# Reading a Helical Binder Against a STAS Domain, One Replacement at a Time

The target is a STAS domain-containing protein from Gammaproteobacteria. The site poses a mixed chemical problem. Much of it is greasy: F23, L30, V58, L60, L62 and several alanines on helices, with L93 and L96 on a nearby loop. Polar and charged groups sit among them, including R27, S55, E63, Q69, N92 and E95. A binder must cover the greasy surface without stranding polar groups, its own or the target's.

The binder is a 77-residue minibinder that meets this site with two helices, called helix 1 and helix 2 below. All the structures here are computer models, and each verdict on binding is read from those modelled interfaces, not from an experiment.

Target sequence: MSSLAEIRHEGAFRFTLQGDMSFASARSLLQQSQVLFPVGGDFSLDLSAVQHSDSAGVALLLEWLAAAQAGGGRLEITGLPASMRAIAGVCNLQELLPLDEEE

Starting design: NAAASAAARERLRRKLKQNIKAADRLEKLLDIYAEELRENGDDDEEEIEDIEFVKELLEGFKKYAKRRIEMLDEMDQ

Folding the sequences together gives this model.
């Protein structure tokens, strides 16, 4: 049984996530991010390979954006799944994604 | 320049406040989901633990965002 989701380091400061960004995978994804994501500095996370996502996925993004900013860097999200965009809209989170746009 | 920096801080403060409100809305969605699980008998211990974990993430985010707002307020005096 492979994990429900995996973060992969694609070299340089680029990362991908594949599988589920869901309640069942949230703890595992957080643990992987703590090992993989740089402390300080800019990096990108491509979500285009995410197969299923829910409210837990949006909460994870909030955590990751906050952690990057706290470390003095900026996280760029690409390939945001439509389901996560919809949840962000219902929660009025759309401005979250450009938190560091004006730096 | 000082005017540009102040404007940037005010935009960030506003976004942080909006994100705190959004995190509160997400928590409400999680509570609704947990209630639906209970109503349907689908509320096993693992599912509830996963929901509580995600709620903890949201609380951590809100603490971070509130601390950041305090720092911006200190800069503005």
């Amino acid at each position: 049984m492979s994990s429900l989701a995996e973060i992969r380091h694609e070299g340089a400061f680029r990362f991908t996530l594949q599988g589920d960004m869901s309640f069942a995978s949230a703890r595992s994804l957080l643990q992987q991010s703590q090992v993989l994501f740089p402390v300080g500095g800019d990096f990108s996370l491509d979500l285009s390979a995410v197969q299923h996502s829910d409210s837990a996925g949006v909460a994870l993004l909030l955590e990751w954006l906050a952690a990057a900013q706290a470390g003095g860097g900026r996280l760029e999200i690409t390939g945001l799944p439509a389901s996560m965009r919809a949840i962000a809209g219902v929660c009025n989170l759309q401005e979250l994604l450009p938190l560091d746009e004006e730096e | 320049n000082a005017a540009a920096s102040a404007a940037a801080r005010e935009r960030l403060r506003r976004k942080l406040k909006q994100n705190i409100k959004a995190a509160d809305r997400l928590e409400k969605l999680l509570d609704i989901y947990a209630e639906e699980l209970r109503e349907n008998g689908d509320d096993d211990e693992e599912e509830i633990e996963d929901i509580e974990f995600v709620k903890e993430l949201l609380e951590g985010f809100k603490k971070y965002a509130k601390r950041r707002i305090e720092m911006l307020d200190e800069m503005d005096q």

## L26→E

Problem: L26 is on the binder's helix 1. Should I expect L26→E to leave binding to the target intact, or change it?

Solution: Change it, for the worse, by prediction. In the starting design, L26 lies against the target's S55, V58 and C91. E26 hydrogen-bonds to S55 and keeps V58 but loses C91, and its neighbours A22 and R25 lose contacts there too. A likely reason is that a charged side chain suits this largely greasy pocket poorly. L26 stays.

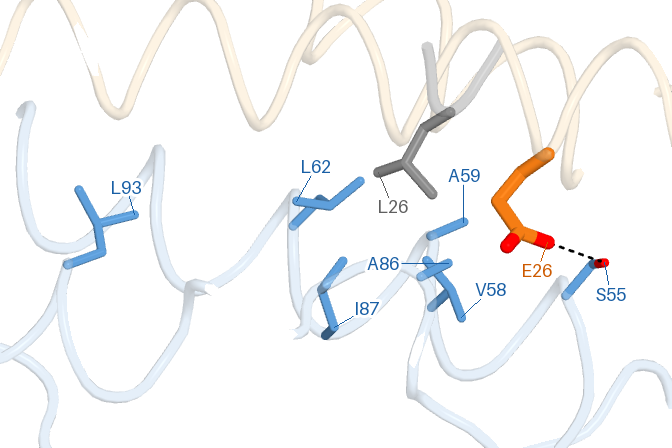
L26→E in close-up, with the old side chain gray, the new one orange and the target's S55, V58, A59, L62, A86, I87 and L93 blue. Throughout, dashed lines are the polar contacts of just the one model drawn; some don't hold up in repeat predictions, and the text doesn't count them.

## N19→Y with A22→E

Problem: Both residues are on helix 1, one turn apart. Would N19→Y and A22→E together hurt how this binder sticks to the target?

Solution: Yes, they're predicted to hurt, and badly. Y19 keeps N19's contact with the target's L96, adds L93 and hydrogen-bonds to the backbone of L96. E22, however, gives up A22's packing on C91 and L93 for marginal contact with A88 and N92. R25 and L26 also come away from C91. The lost greasy contact probably outweighs the gain, though the pair can't be split. Neither replacement is kept.

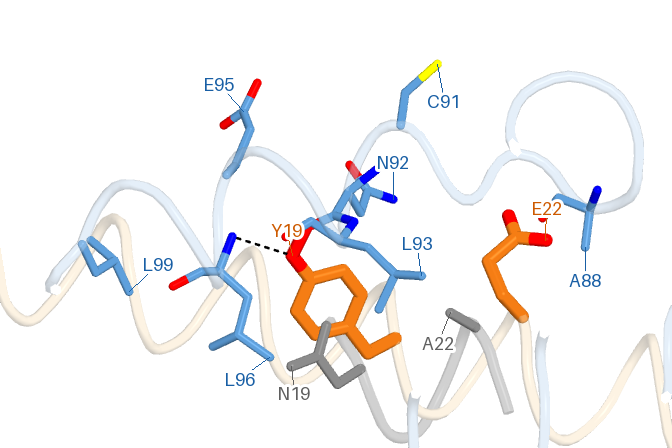
N19→Y and A22→E in close-up, with the target's A88, C91, N92, L93, E95, L96 and L99.

## K15→L with D50→K

Problem: K15 is on helix 1 and D50 on helix 2. Could this pair cost the binder some of its grip on the target?

Solution: Yes, the modelled grip loosens greatly. D50 packs on the target's F23 and forms a salt bridge with R27; K50 keeps F23 but loses the salt bridge. At position 15, contact is marginal either way: E95 before, E95 and L96 after. Placing a positive charge near R27 may contribute, but this variant doesn't separate the two replacements. Both are dropped.

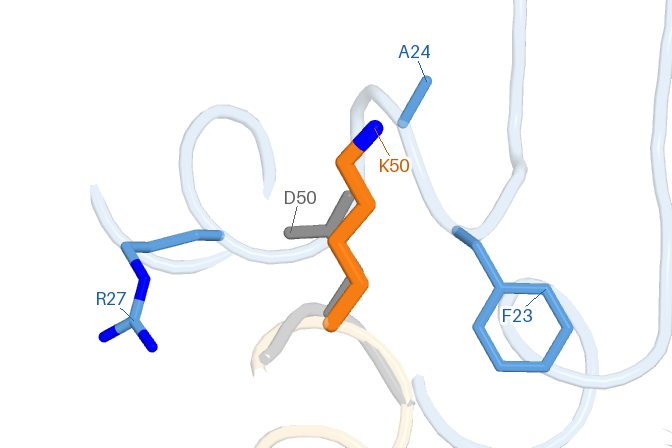
D50→K in close-up, with the target's F23, A24 and R27.

## A22→S with R25→K

Problem: Two helix 1 positions change, each to a residue of similar character. Should I expect A22→S and R25→K to leave binding to the target intact, or change it?

Solution: Change it, for the better, in the predictions. A22 packs on the target's C91 and L93. S22 keeps L93 and hydrogen-bonds to the backbone of C91 and N92. K25 still packs on C91 but lacks R25's hydrogen bond to that residue's backbone. Elsewhere, L30 gains S55 and Y64 gains Q69, while D50 loses its salt bridge with R27. The small hydroxyl may suit the exposed backbone, but the credit belongs to the pair. Both replacements carry forward as the best design so far.

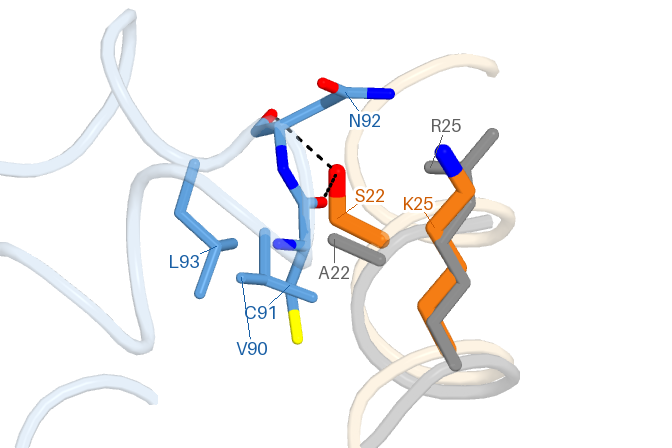
A22→S and R25→K in close-up, with the target's V90, C91, N92 and L93.

## L57→F

Problem: L57 is in the middle of helix 2. Would L57→F hurt how this binder sticks to the target?

Solution: Yes, the model expects a large loss. L57 packs on the target's L60 and E63, whereas F57 can't be placed with confidence, so there are no new contacts to compare. Phenylalanine is just as greasy but bulkier, so size is a possible reason. L57 stays.

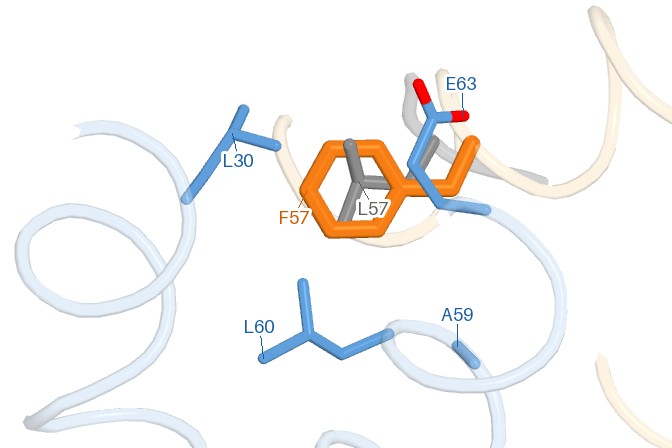
L57→F in close-up, with the target's L30, A59, L60 and E63.

## R14→Y with D50→E

Problem: R14 is on helix 1, and D50 on helix 2 now becomes a longer acid. Could this pair cost the binder some of its grip on the target?

Solution: Yes, the grip is predicted to loosen a great deal. Yet the contacts hardly show why. Position 14 has no steady target contact before or after, and E50 packs on the target's F23 just as D50 does. The one recorded loss is elsewhere, where R68 leaves Q69. That seems too little to explain the size of the drop. Neither replacement is adopted.

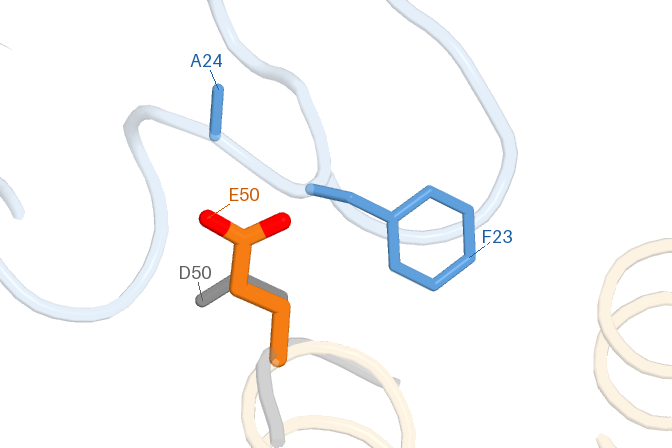
D50→E in close-up, with the target's F23 and A24.

## R68→K

Problem: R68 is toward the far end of helix 2. Should I expect R68→K, which keeps the positive charge, to leave binding to the target intact, or change it?

Solution: Change it, for the worse, and by a wide margin in the predictions. R68 packs on the target's Q69. K68 loses that contact and only grazes E101. The charge is unchanged, so arginine's larger, flatter end group may matter here, although one lost contact is a thin explanation for so large a fall. R68 stays.

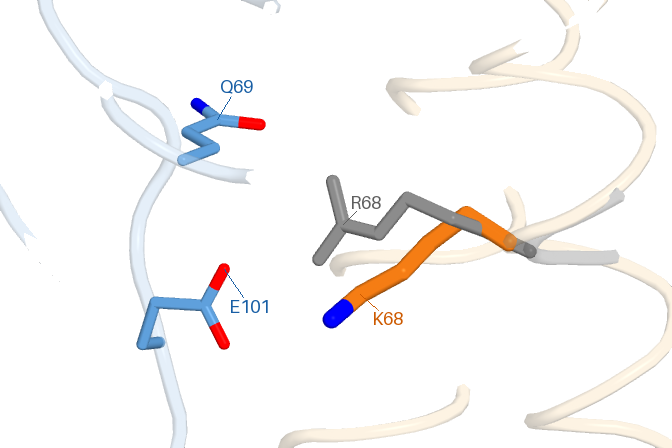
R68→K in close-up, with the target's Q69 and E101.

## E49→Y with F61→M

Problem: Both residues are on helix 2. Would E49→Y and F61→M together hurt how this binder sticks to the target?

Solution: No, likely no real effect, as modelled. E49 has only slight contact with the target's R27, while Y49 packs on it. M61 stays on L62 and A66, as F61 does, perhaps because both side chains are large and greasy. Nearby, N19 gains L62, but L26 and L30 lose S55 and Y64 loses A66. The best design so far is unchanged.

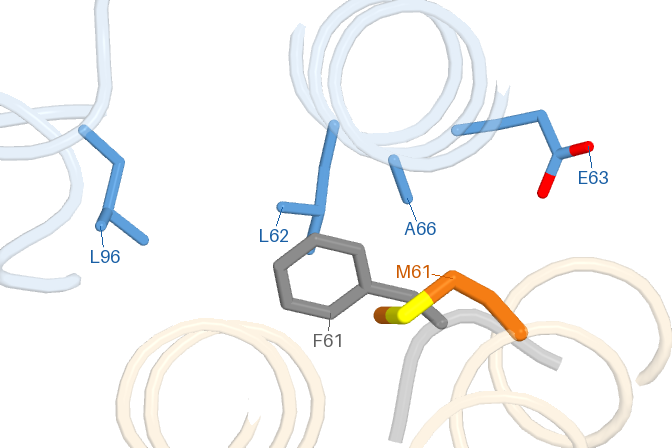
F61→M in close-up, with the target's L62, E63, A66 and L96.

## Q18→W with Y33→F

Problem: Q18 and Y33 sit far apart on helix 1. Could this pair cost the binder some of its grip on the target?

Solution: No, the grip is expected to stay about as before. Q18 only brushes the target's N92; W18 packs on it and hydrogen-bonds to its backbone. F33 keeps Y33's packing on F23, which suggests that the aromatic ring matters more there than the hydroxyl. F61 also reaches L96. These added contacts bring no clear predicted gain, so neither replacement is kept.

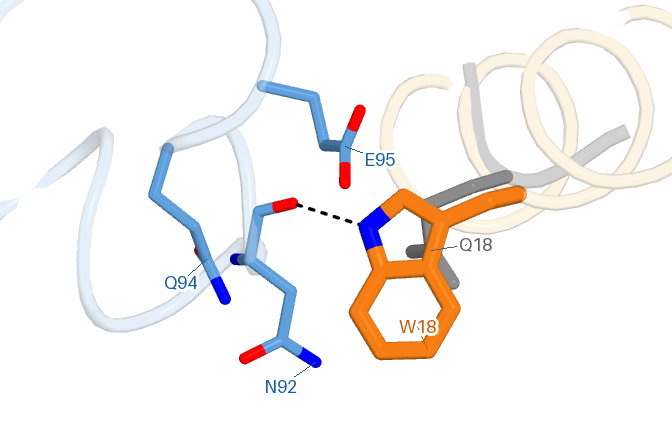
Q18→W in close-up, with the target's N92, Q94 and E95.

## K25→I

Problem: K25, on helix 1, arrived with the A22→S variant. Should I expect K25→I to leave binding to the target intact, or change it?

Solution: Leave it about intact, according to the model. K25 and I25 both pack on the target's C91, so the contact probably rests on the greasy part of the side chain, not the charge. K15 gains E95 and F61 gains L96, with no clear benefit. K25 stays.

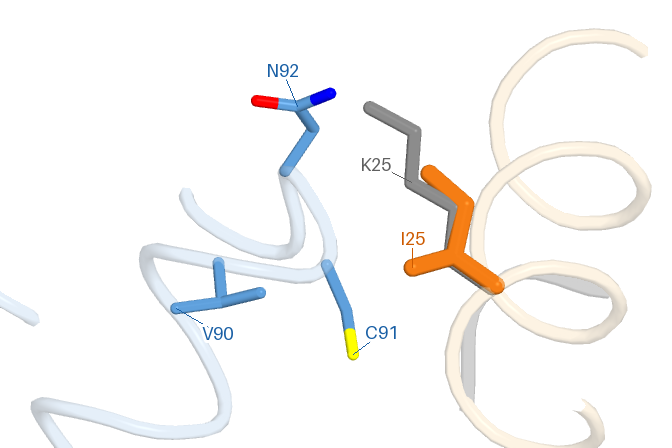
K25→I in close-up, with the target's V90, C91 and N92.

## Y64→H

Problem: Y64 is on helix 2, beside a polar glutamine of the target. Would Y64→H hurt how this binder sticks to the target?

Solution: No, it should actually help, the predictions say. Y64 packs on the target's A66, Q69 and A70 and hydrogen-bonds to the backbone of A70. H64 keeps A66 and A70 and trades the rest for a hydrogen bond to Q69, while F61 gains L96. Histidine, smaller but still aromatic and polar, may suit this mixed patch better. H64 joins S22 and K25 in the best design so far.

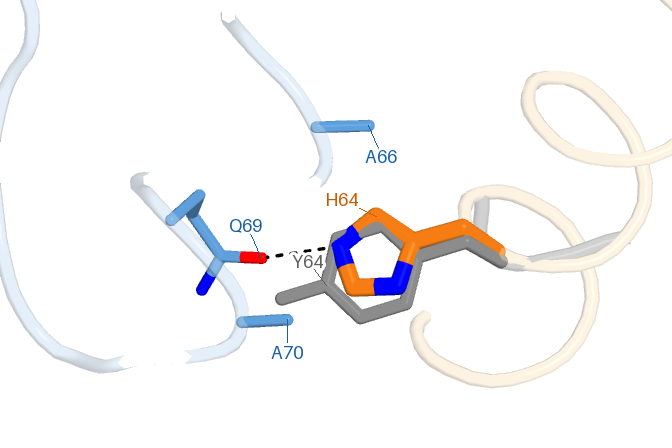
Y64→H in close-up, with the target's A66, Q69 and A70.

## R14→A

Problem: R14 is near the start of the binding stretch of helix 1. Could R14→A cost the binder some of its grip on the target?

Solution: No, the predicted grip stays about the same. Neither R14 nor A14 has a steady contact with the target, so there is little at the interface to lose. R14 stays.

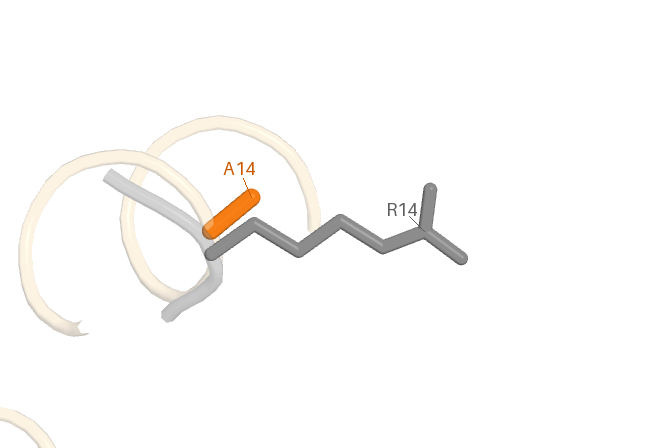
R14→A in close-up, with no target residue close enough to be drawn.

## K15→R

Problem: K15 is on helix 1, near an acidic residue of the target. Should I expect K15→R to leave binding to the target intact, or change it?

Solution: Leave it about intact, in the model's view. Both side chains make only slight contact with the target's E95, and both are positively charged, so little changes. K15 stays.

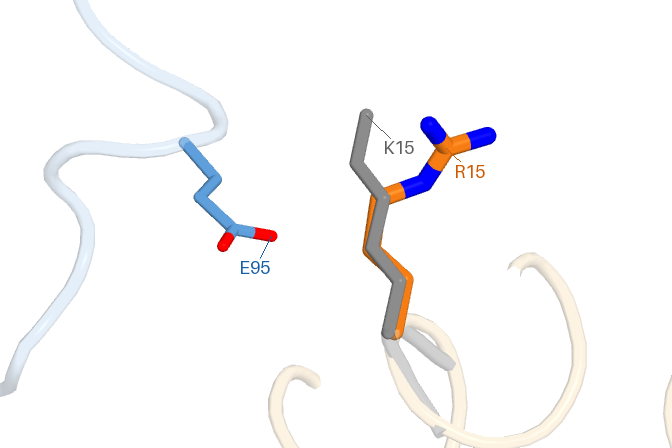
K15→R in close-up, with the target's E95.

## E49→S with I51→V

Problem: Both positions are on helix 2, and both side chains get smaller. Would this pair hurt how this binder sticks to the target?

Solution: No, likely no real effect is the prediction. S49 hydrogen-bonds to the target's R27, which E49 only brushes. V51 packs on F23, as I51 does, plausibly because both are greasy and branched. The best design so far keeps E49 and I51.

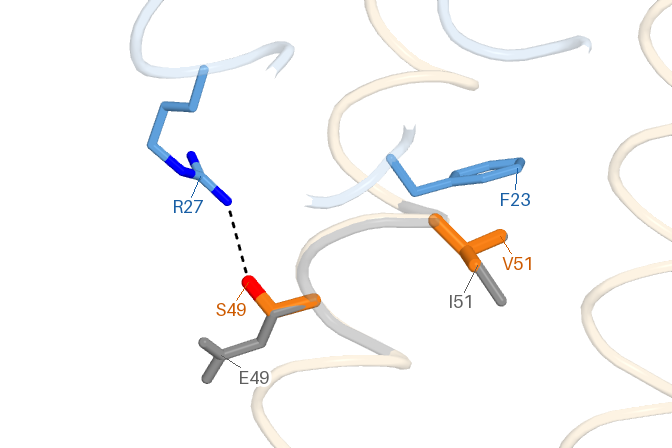
I51→V and E49→S in close-up, with the target's F23 and R27.

## N19→D with I51→V

Problem: I51→V returns, now beside a helix 1 replacement that adds a negative charge. Could this pair cost the binder some of its grip on the target?

Solution: No, the grip is modelled as roughly unchanged. D19 still packs on the target's L96 and V51 still packs on F23, while L29 gains C91. With the original contacts kept, a similar result is unsurprising. Neither replacement is adopted.

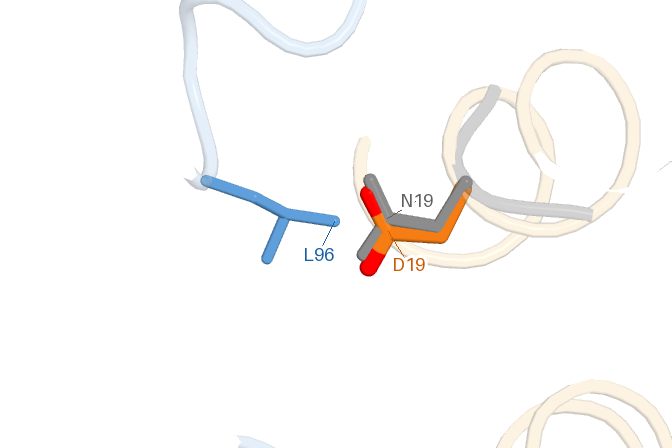
N19→D in close-up, with the target's L96.

## L26→W with H64→K

Problem: L26 on helix 1 becomes a large aromatic, and H64 on helix 2 becomes a lysine. Should I expect this pair to leave binding to the target intact, or change it?

Solution: Change it, for the worse, with a large predicted loss. In the best design so far, L26 packs on the target's S55, V58, A59 and C91, while H64 packs on A66 and A70 and hydrogen-bonds to Q69. Neither new side chain can be placed confidently. Tryptophan's bulk may be a poor match for leucine's place, but the two effects can't be separated. L26 and H64 stay.

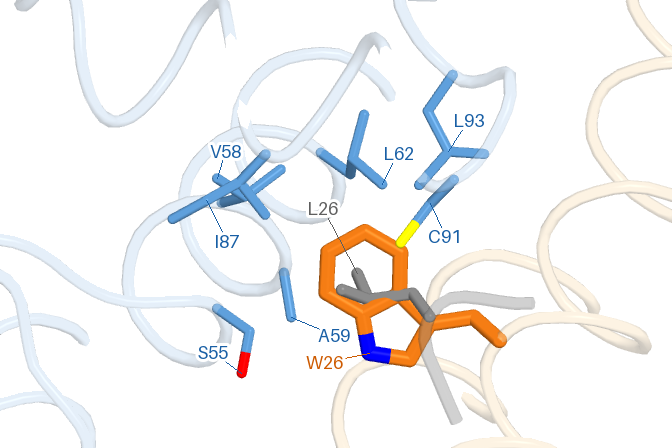
L26→W in close-up, with the target's S55, V58, A59, L62, I87, C91 and L93.

## V54→A

Problem: V54 is on the face of helix 2 that meets the target. Would V54→A hurt how this binder sticks to the target?

Solution: No, likely no real effect, by prediction. A54 still packs on the target's F23 and A56, as V54 does, and L57 gains A59. The smaller greasy side chain seems to be enough here. V54 stays.

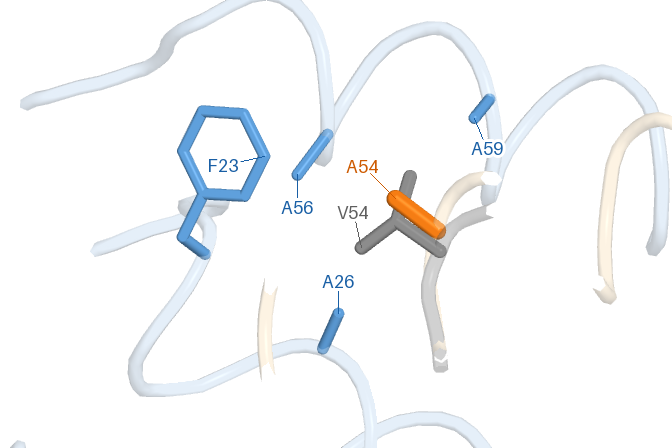
V54→A in close-up, with the target's F23, A26, A56 and A59.

## I51→V

Problem: I51→V now stands alone on helix 2. Could it cost the binder some of its grip on the target?

Solution: No, the grip is again predicted to stay about as before. V51 keeps I51's contact with the target's F23. This agrees with the two earlier pairs that included it: either greasy side chain appears to serve. I51 stays.

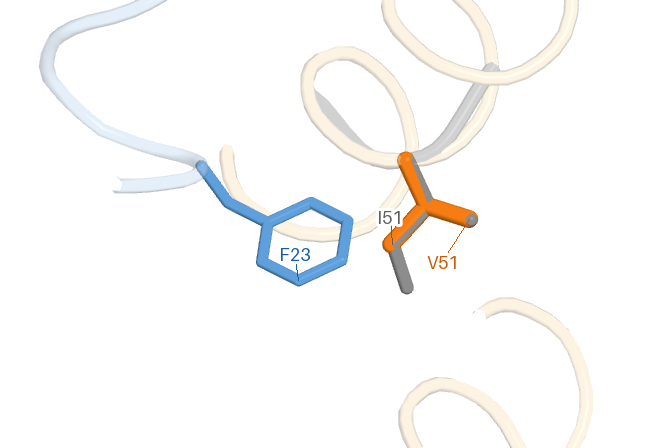
I51→V in close-up, with the target's F23.

## D50→A with L58→F

Problem: Both positions are on helix 2; one loses its charge and the other gains a ring. Should I expect this pair to leave binding to the target intact, or change it?

Solution: Change it, for the worse, and strongly so in the predictions. A50 keeps D50's packing on the target's F23. F58 keeps L58's contact with A59 and adds L62, and L57 gains A59. But L26 loses S55, V58 and A59. The bulkier F58 may disturb that neighbouring contact, though the pair leaves the cause open. Neither replacement is kept.

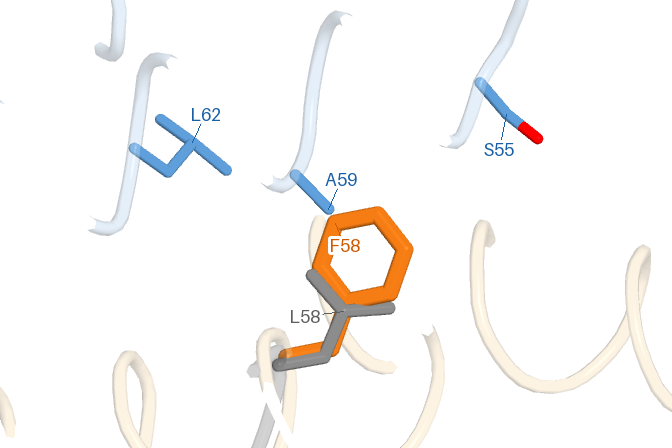
L58→F in close-up, with the target's S55, A59 and L62.

## The best design overall

The best design overall is the start plus A22→S, R25→K and Y64→H, and its predicted binding is far better than the start's.

Final design: NAAASAAARERLRRKLKQNIKSADKLEKLLDIYAEELRENGDDDEEEIEDIEFVKELLEGFKKHAKRRIEMLDEMDQ

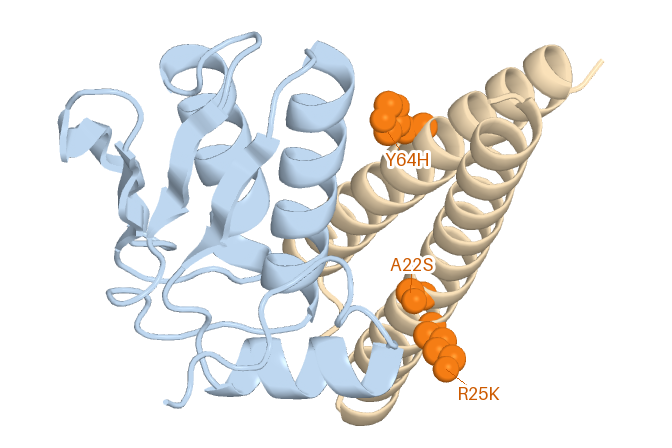
The whole final complex, with the target pale blue, the binder pale orange and the side chains that differ from the start as orange spheres.

## What this target wants from a binder

The predictions favor a greasy core shared by both helices. L26 and L57 carry much of it and do best as leucine: glutamate at 26 and phenylalanine at 57 each weaken predicted binding alone, and tryptophan at 26 does so in a pair. L58 is best left alone too, though phenylalanine was tried there only alongside D50→A.

Around F23 the needs are looser. Isoleucine or valine serves at 51, valine or alanine at 54, and, judging from a pair, tyrosine or phenylalanine at 33.

At the edges, modest polarity is favored. Serine at 22 can reach the backbone of C91 and N92, though it was tested only with K25, where isoleucine does as well. Histidine at 64 suits Q69 and its alanine neighbours better than tyrosine. Arginine at 68 is preferred to lysine, for reasons the contacts only partly show. Aspartate at 50 is the cautious choice: lysine, glutamate and alanine all appear in much weaker pairs, but none was tested alone.

Avoid putting charge into the greasy core, or bulk where leucine already fits. And don't count contacts as gains in themselves: several variants add some without any predicted improvement.